Interviewer: How does a helical minibinder cover a greasy surface of strands and helices while also suiting the charged residues along its rim? That is the problem posed by this site on the desiccation protectant protein Lea14 homolog from flowering plants.

The target sequence is: MSQLLDKAKNYVAEKVTNMPKPEASVTDVDFKRVSRDSVEYLAKVSVSNPYSTPIPICEIKYSLKSAGKEIASGTIPDPGSLKASDTTMLDVPVKVPHSILLSLAKDIGADWDIDYQLDLGLVIDLPVIGNFTIPLSQKGEIKLPTLSDMFA

The starting binder is: DEAEEAEEARREFRRRMREKMRRNMGAFMEEMEAEFEEAFERARRGGDPEAIEELEEEARSFWLHFFLFMFFFMFLMKIAEEKLLEKAEKKLKD

This is the structural model for those sequences.
Amino acid sequence: MSQLLDKAKNYVAEKVTNMPKPEASVTDVDFKRVSRDSVEYLAKVSVSNPYSTPIPICEIKYSLKSAGKEIASGTIPDPGSLKASDTTMLDVPVKVPHSILLSLAKDIGADWDIDYQLDLGLVIDLPVIGNFTIPLSQKGEIKLPTLSDMFA
Amino acid sequence: DEAEEAEEARREFRRRMREKMRRNMGAFMEEMEAEFEEAFERARRGGDPEAIEELEEEARSFWLHFFLFMFFFMFLMKIAEEKLLEKAEKKLKD
Repeated sequence: MSQLLDKAKNYVAEKVTNMPKPEASVTDVDFKRVSRDSVEYLAKVSVSNPYSTPIPICEIKYSLKSAGKEIASGTIPDPGSLKASDTTMLDVPVKVPHSILLSLAKDIGADWDIDYQLDLGLVIDLPVIGNFTIPLSQKGEIKLPTLSDMFA
Repeated sequence: DEAEEAEEARREFRRRMREKMRRNMGAFMEEMEAEFEEAFERARRGGDPEAIEELEEEARSFWLHFFLFMFFFMFLMKIAEEKLLEKAEKKLKD
């Protein structure tokens, strides 16, 4: 019985790999709150659903890494569903200790070039088969503006 | 023409980013000041002069926390801008 379930999971994974994939992107960021220990941002994440069926999401796992360090990670329970053949806006709270931000600022040095990798896992619960995670990833390198660039 | 639309979208995104940064600077300062005011009030009620002295030292680094907040806010917004540019490049190829 467990071998049949494993084979079904592998078959579903293969089919999903060959189909159009959901795409996710951070489209906006807001300030949420601050305490003496940490700051919390609210990231607005846009997720496209290329399928004609809504996709109910059990949870979203996220991880942001930079300079070889995990800056933030978390799990968002029950974020709702992706609208069929449409884009859905999701709110992702991101809580970061001030000490982690200080460490990142020290690591980027004087040239202000920062590598990053943002990983999202959309966990869906398929009937019979169980949980399946759709991996979404974005990575790159960003040059932060100088103070004069920011206020120009 | 599509290249011009992409550049306009980038300028509008940066305008929104600067406007948000201004608003959020005020909100950050208000909330952080309130956090410290509450912490000082609790320490005074407890009659713990060592806790008060530690809070005073911590409060002196308030500007560092503000800078780190602005730094990371810009970092997250640049991640969003990078994706905007990727979408614009796809449209140009289509």

Designer: The binder's second helix lays aromatic and aliphatic side chains on that surface, while its first follows the target strand beside it. All structures and outcomes here are a model's predictions, plausible but unconfirmed by measurement.

Interviewer: Binder Lys83, in the second helix, rests against target Ser25. What does p.Lys83Arg do?

Designer: It is predicted to be neutral, so lysine stays. Arginine keeps that contact and adds a salt bridge to target Glu23, which may be too exposed to water to contribute much.

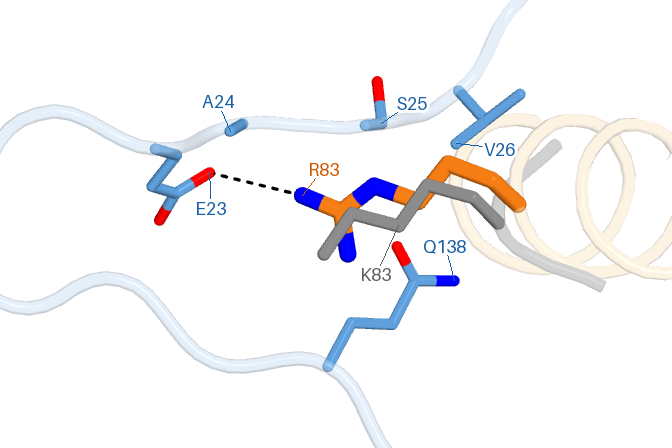
The p.Lys83Arg site, with the old side chain gray, the new one orange, and target residues including Glu23 and Ser25 blue. Here and below, any dashes link polar atoms that lie close in one sampled model; the discussion ignores those that don't recur across predictions.

Interviewer: On the same helix, Leu68 meets target Leu101 and Leu102. What about p.Leu68Lys?

Designer: The mutant scores far below the starting design. Lysine reaches both leucines and target His98, but binder contacts with target Arg36 and Ile142 are lost elsewhere. Placing a charge against hydrocarbon probably costs too much hydration.

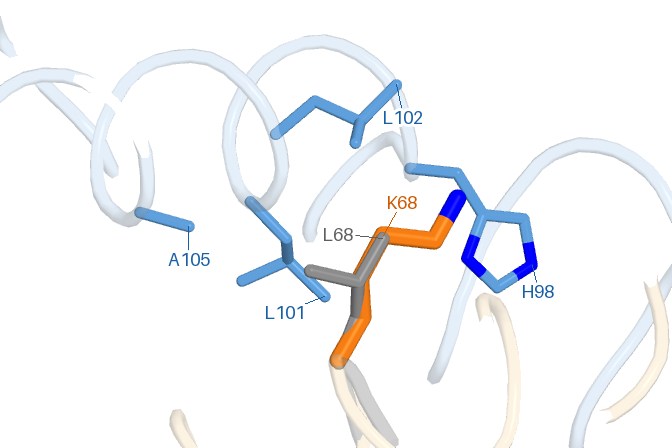
The p.Leu68Lys replacement beside target His98, Leu101 and Leu102.

Interviewer: In the first helix, Phe28 lies against target Phe31 and Val34. How does p.Phe28Met fare?

Designer: It is a much poorer predicted binder, with no reliable placement on the target. Methionine is still hydrophobic, so I infer that the ring's shape and rigidity matter.

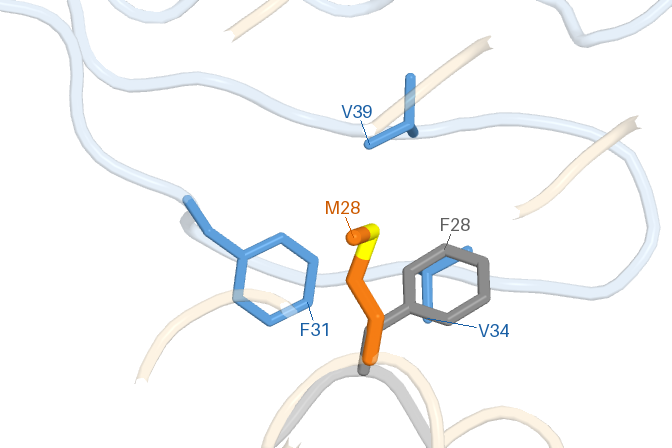
Target Phe31, Val34 and Val39 around p.Phe28Met.

Interviewer: And p.Leu76Gln, where the second helix touches target Val29 and Tyr41?

Designer: That is expected to hurt badly. The model cannot settle on a bound arrangement. An amide here probably gives up water without finding hydrogen-bond partners in return.

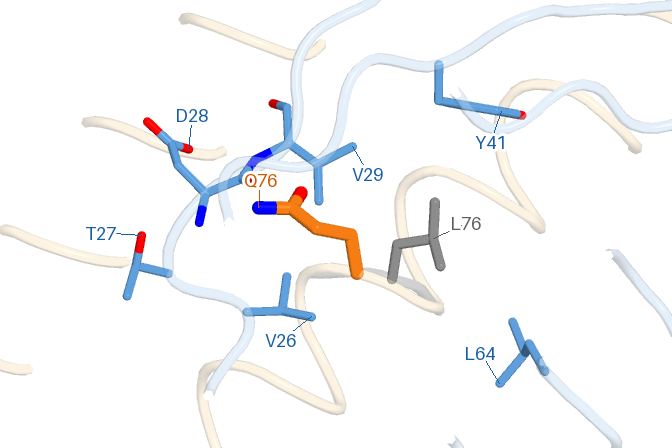
The p.Leu76Gln mutant overlaid on the earlier design's pose, near target Val29 and Tyr41.

Interviewer: Binder Glu35, in the first helix, contacts target Ser35. What happens with p.Glu35Trp?

Designer: It scores below the starting design. Tryptophan leans on target Arg36, while binder Phe36 and Ala39 lose that arginine and binder Phe72 loses target Leu104. Removing a negative charge near the arginine may disturb how its loop sits.

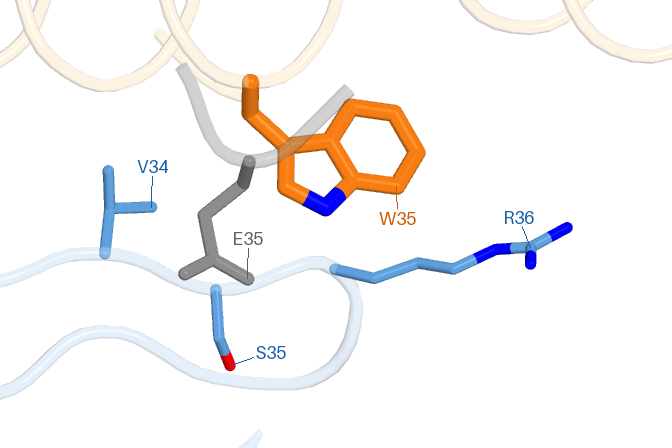
The p.Glu35Trp replacement with target Val34, Ser35 and Arg36.

Interviewer: His65 in the second helix sits against target His98. What follows from p.His65Ser?

Designer: The replacement is predicted to be strongly deleterious. No dependable complex emerges, so I can only suggest that serine is too short to supply the ring's packing.

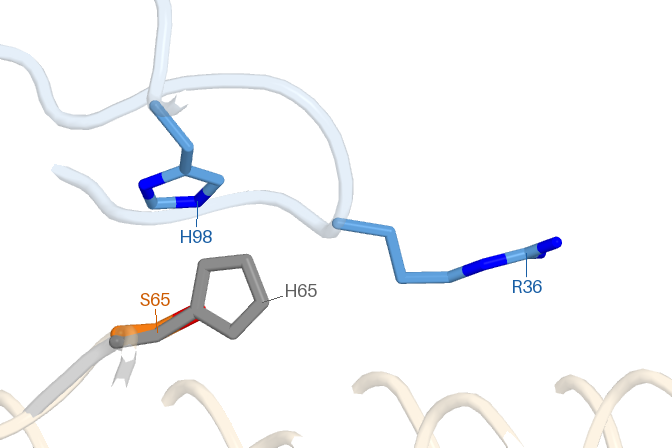
Target Arg36 and His98 near p.His65Ser.

Interviewer: Asn24 in the first helix touches target Phe31. What about p.Asn24Ser?

Designer: This mutant is a better predicted binder and becomes the working design. Serine still touches Phe31, and binder Phe73 gains contact with target Asp30. A smaller polar side chain may let the helices settle closer to the strand.

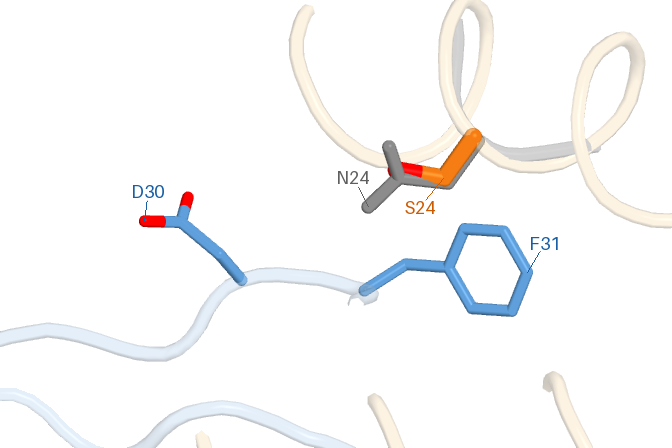
The p.Asn24Ser replacement beside target Asp30 and Phe31.

Interviewer: In that working design, Arg16 of the first helix has no consistent target partner. What does p.Arg16Tyr do?

Designer: It scores about level and is not kept. Tyrosine lies against target Asp28 and hydrogen-bonds to it, but binder Lys20 loses its packing against target Asp30. The gain and loss may cancel.

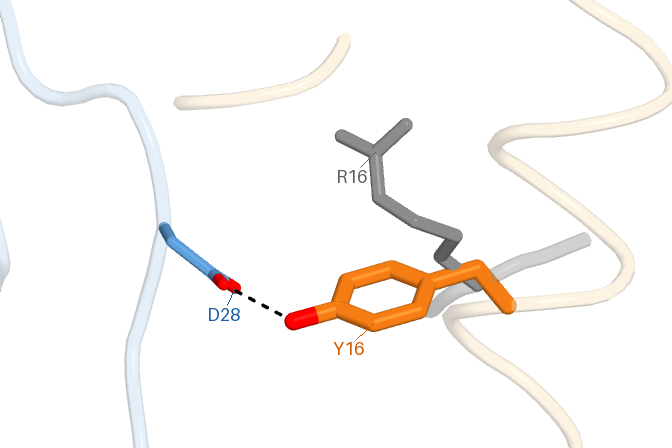
Target Asp28 alongside p.Arg16Tyr.

Interviewer: With Ser24 present, binder Leu68 still meets target Leu101 and Leu102. How does p.Leu68Lys fare here?

Designer: It scores far below the working design, this time without a trustworthy bound position. That again suggests the leucine patch needs an uncharged partner.

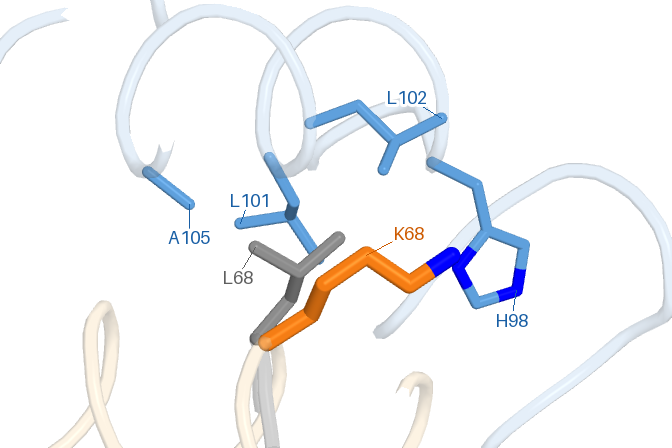
The p.Leu68Lys replacement among target His98, Leu101, Leu102 and Ala105.

Interviewer: Binder Ser24 rests on target Phe31. What happens with p.Ser24Val?

Designer: Valine is expected to hurt, so serine stays. The Phe31 contact persists, and binder Glu31 even gains one with target Arg33, so the contacts do not explain the drop. Valine's branching may fit poorly in this helical position.

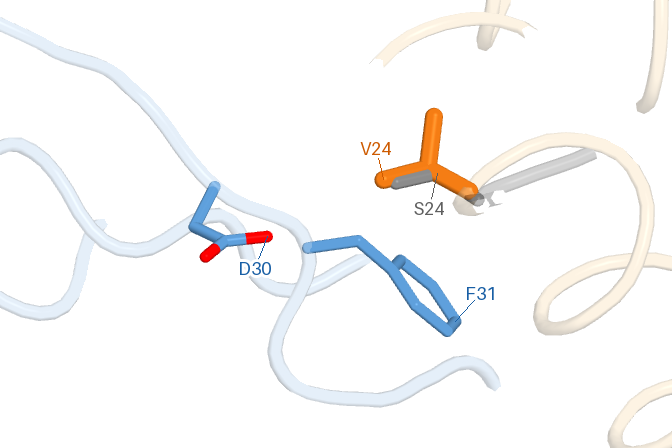
Target Asp30 and Phe31 beside p.Ser24Val.

Interviewer: Glu31 in the first helix touches target Phe31 and hydrogen-bonds to the backbone of target Val34. What about p.Glu31Gln?

Designer: It scores above the working design and is carried forward with Ser24. Glutamine keeps both interactions and adds packing against target Arg33, while binder Phe73 reaches target Phe31. A neutral amide is probably easier to tuck against the strand than a carboxylate, and it can both donate and accept hydrogen bonds.

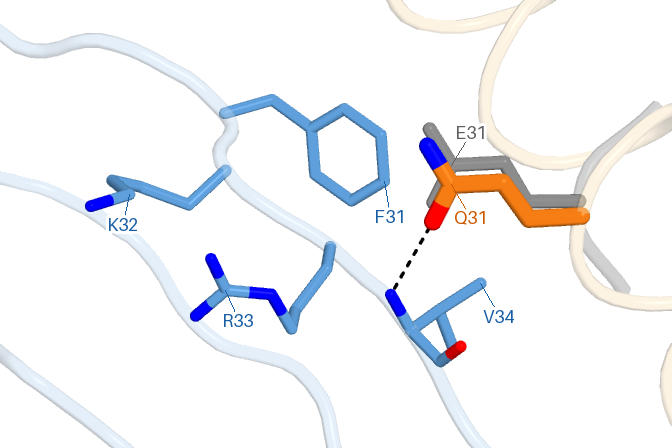
The p.Glu31Gln replacement with target Phe31, Arg33 and Val34.

Interviewer: Phe72, in the second helix, contacts target Tyr41, Ile71, Leu101 and Leu104. What does p.Phe72Ser do?

Designer: It gives a poorer predicted binder. Serine hydrogen-bonds to Tyr41 and still touches Leu101, but no longer reaches Ile71 or Leu104. Neighbouring contacts shift too, with binder Phe73 leaving target Asp30 and Phe31. The new interactions apparently cannot repay the loss of a space-filling ring.

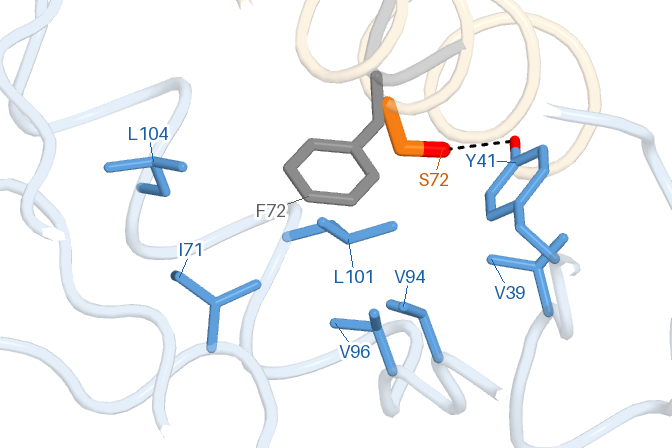
Target Tyr41, Ile71, Leu101 and Leu104 around p.Phe72Ser.

Interviewer: Binder Glu35 now touches both Ser35 and Arg36 of the target. And p.Glu35Met?

Designer: It is predicted to be deleterious. Methionine keeps both contacts, yet, despite gains elsewhere, binder Met32 loses target Ser35, and binder Phe36 and Ala39 lose target Arg36. The parallel with tryptophan suggests that glutamate helps hold the arginine where its neighbours can reach it.

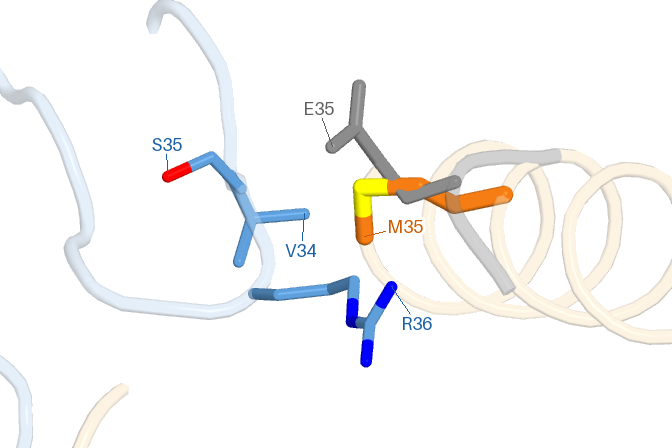
The p.Glu35Met replacement near target Ser35 and Arg36.

Interviewer: Phe69 in the second helix meets target Phe31 and Tyr41, and its backbone hydrogen-bonds to that tyrosine. How does p.Phe69His fare?

Designer: The mutant scores below the working design. Histidine keeps the backbone bond, adds hydrogen bonds to target Tyr41 and His98, and touches target Val39, Val96 and Leu101. However, it leaves target Phe31, as do binder Ala27 and Gln31, although binder Met25 gains that contact. The more polar ring may rearrange packing unfavorably.

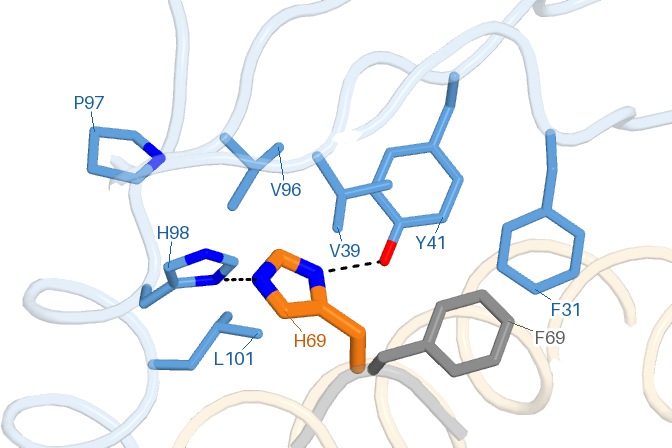
Target Phe31, Tyr41, His98 and Leu101 around p.Phe69His.

Interviewer: Further along that helix, Lys78 leans on target Ile142. What about p.Lys78Gly?

Designer: It is expected to make little difference, and lysine remains. Glycine only grazes Ile142, while binder Arg18 gains packing and a hydrogen bond to the backbone of target Met150, and binder Phe72 reaches target Val96. These may compensate, or the lysine contact may simply matter little.

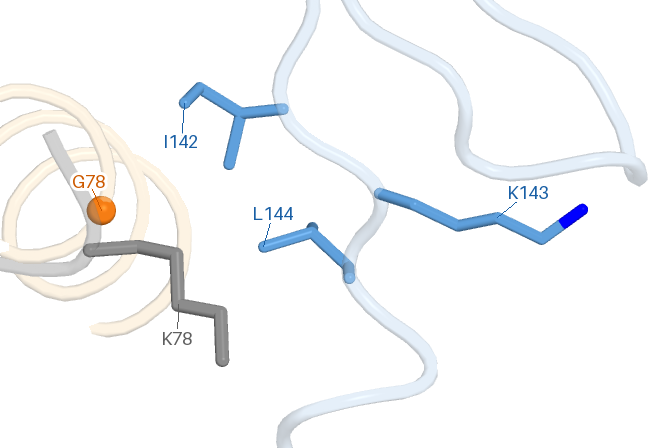
The p.Lys78Gly replacement beside target Ile142, Lys143 and Leu144.

Interviewer: Phe73 in the second helix covers target Val29, Asp30, Phe31 and Tyr41. What follows from p.Phe73Tyr?

Designer: The replacement is predicted to be neutral and is not adopted. Tyrosine preserves those contacts and hydrogen-bonds to the backbone of target Val29 and Phe31, while binder Met77 loses Val29. The bonds may just repay the cost of taking the hydroxyl out of water.

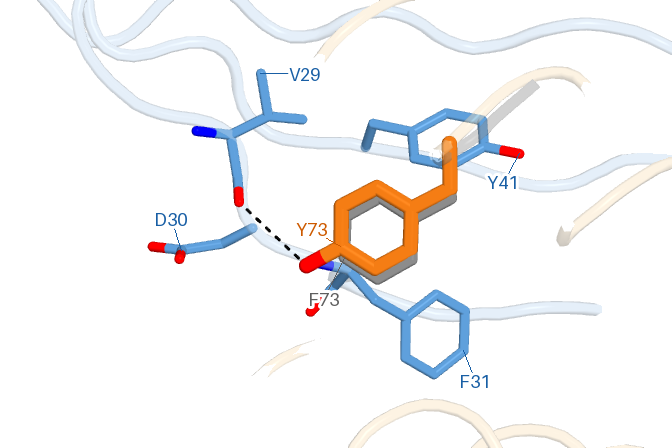
Target Val29, Asp30, Phe31 and Tyr41 around p.Phe73Tyr.

Interviewer: Nearby, binder Phe75 sits among target Ile114, Tyr116, Ile142 and Leu144. What does p.Phe75Glu do?

Designer: It makes a far poorer predicted binder, whose position on the target is uncertain. Glutamate would remove a large hydrophobic surface and put a charge in an oily pocket, and either could be responsible.

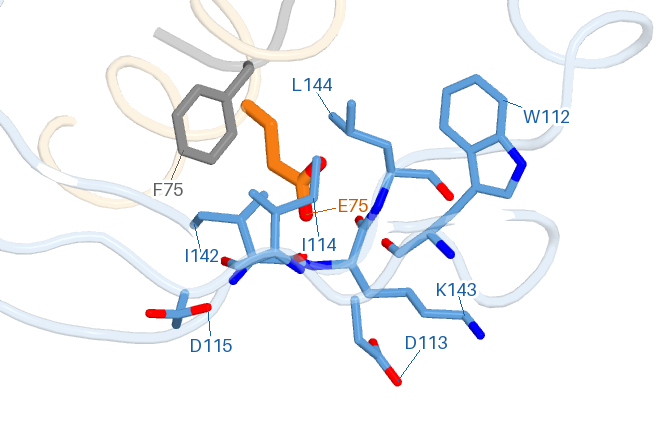
The p.Phe75Glu mutant overlaid on the earlier design's pose, near target Ile114, Ile142 and Leu144.

Interviewer: With Gln31 in place, binder Ser24 still touches target Phe31. How does p.Ser24Val fare in this setting?

Designer: Here it is expected to hurt greatly. Valine retains Phe31, and binder Leu64 loses target Leu102, which hardly explains so large a drop. Since serine scores above both asparagine and valine, small size seems the likeliest advantage.

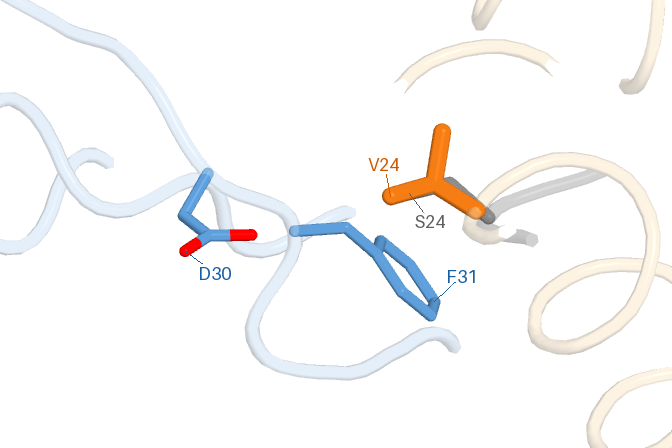
The p.Ser24Val replacement with target Asp30 and Phe31.

Interviewer: Which design comes out best overall?

Designer: The one carrying p.Asn24Ser+p.Glu31Gln. It scores far above the start, and its interface is predicted with confidence.

Its sequence is: DEAEEAEEARREFRRRMREKMRRSMGAFMEQMEAEFEEAFERARRGGDPEAIEELEEEARSFWLHFFLFMFFFMFLMKIAEEKLLEKAEKKLKD

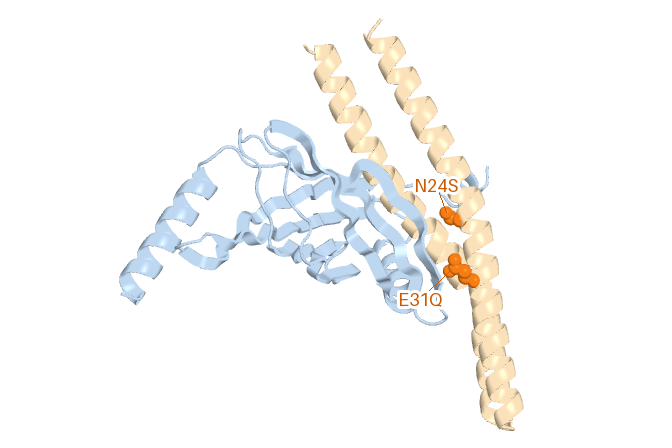
The whole final complex, with the target pale blue, the binder pale orange and the side chains of p.Asn24Ser+p.Glu31Gln as orange spheres.

Interviewer: What does this target want from a binder?

Designer: The predictions favor a hydrophobic centre on the second helix. Binder Leu68 and Phe72 cover the target helix around Leu101, Phe69 and Leu76 flank target Tyr41, and Phe75 fills the pocket by target Ile114 and Ile142. The polar or charged replacements tried at these positions all score lower, even those that add hydrogen bonds. At the edge of this patch, binder position 65 favors histidine over serine.

Along the first helix, the predictions favor a close fit to the strand around target Phe31: a small serine at binder position 24, an aromatic ring at 28 and a neutral amide at 31. Position 35, beside target Arg36, does better with glutamate than with either hydrophobic residue tried.

Binder positions 16, 78 and 83 tolerate the replacements tried, and 73 accepts phenylalanine or tyrosine. The predictions argue against burying charge, shrinking the central rings, putting valine at 24, or assuming that an extra polar contact improves a design.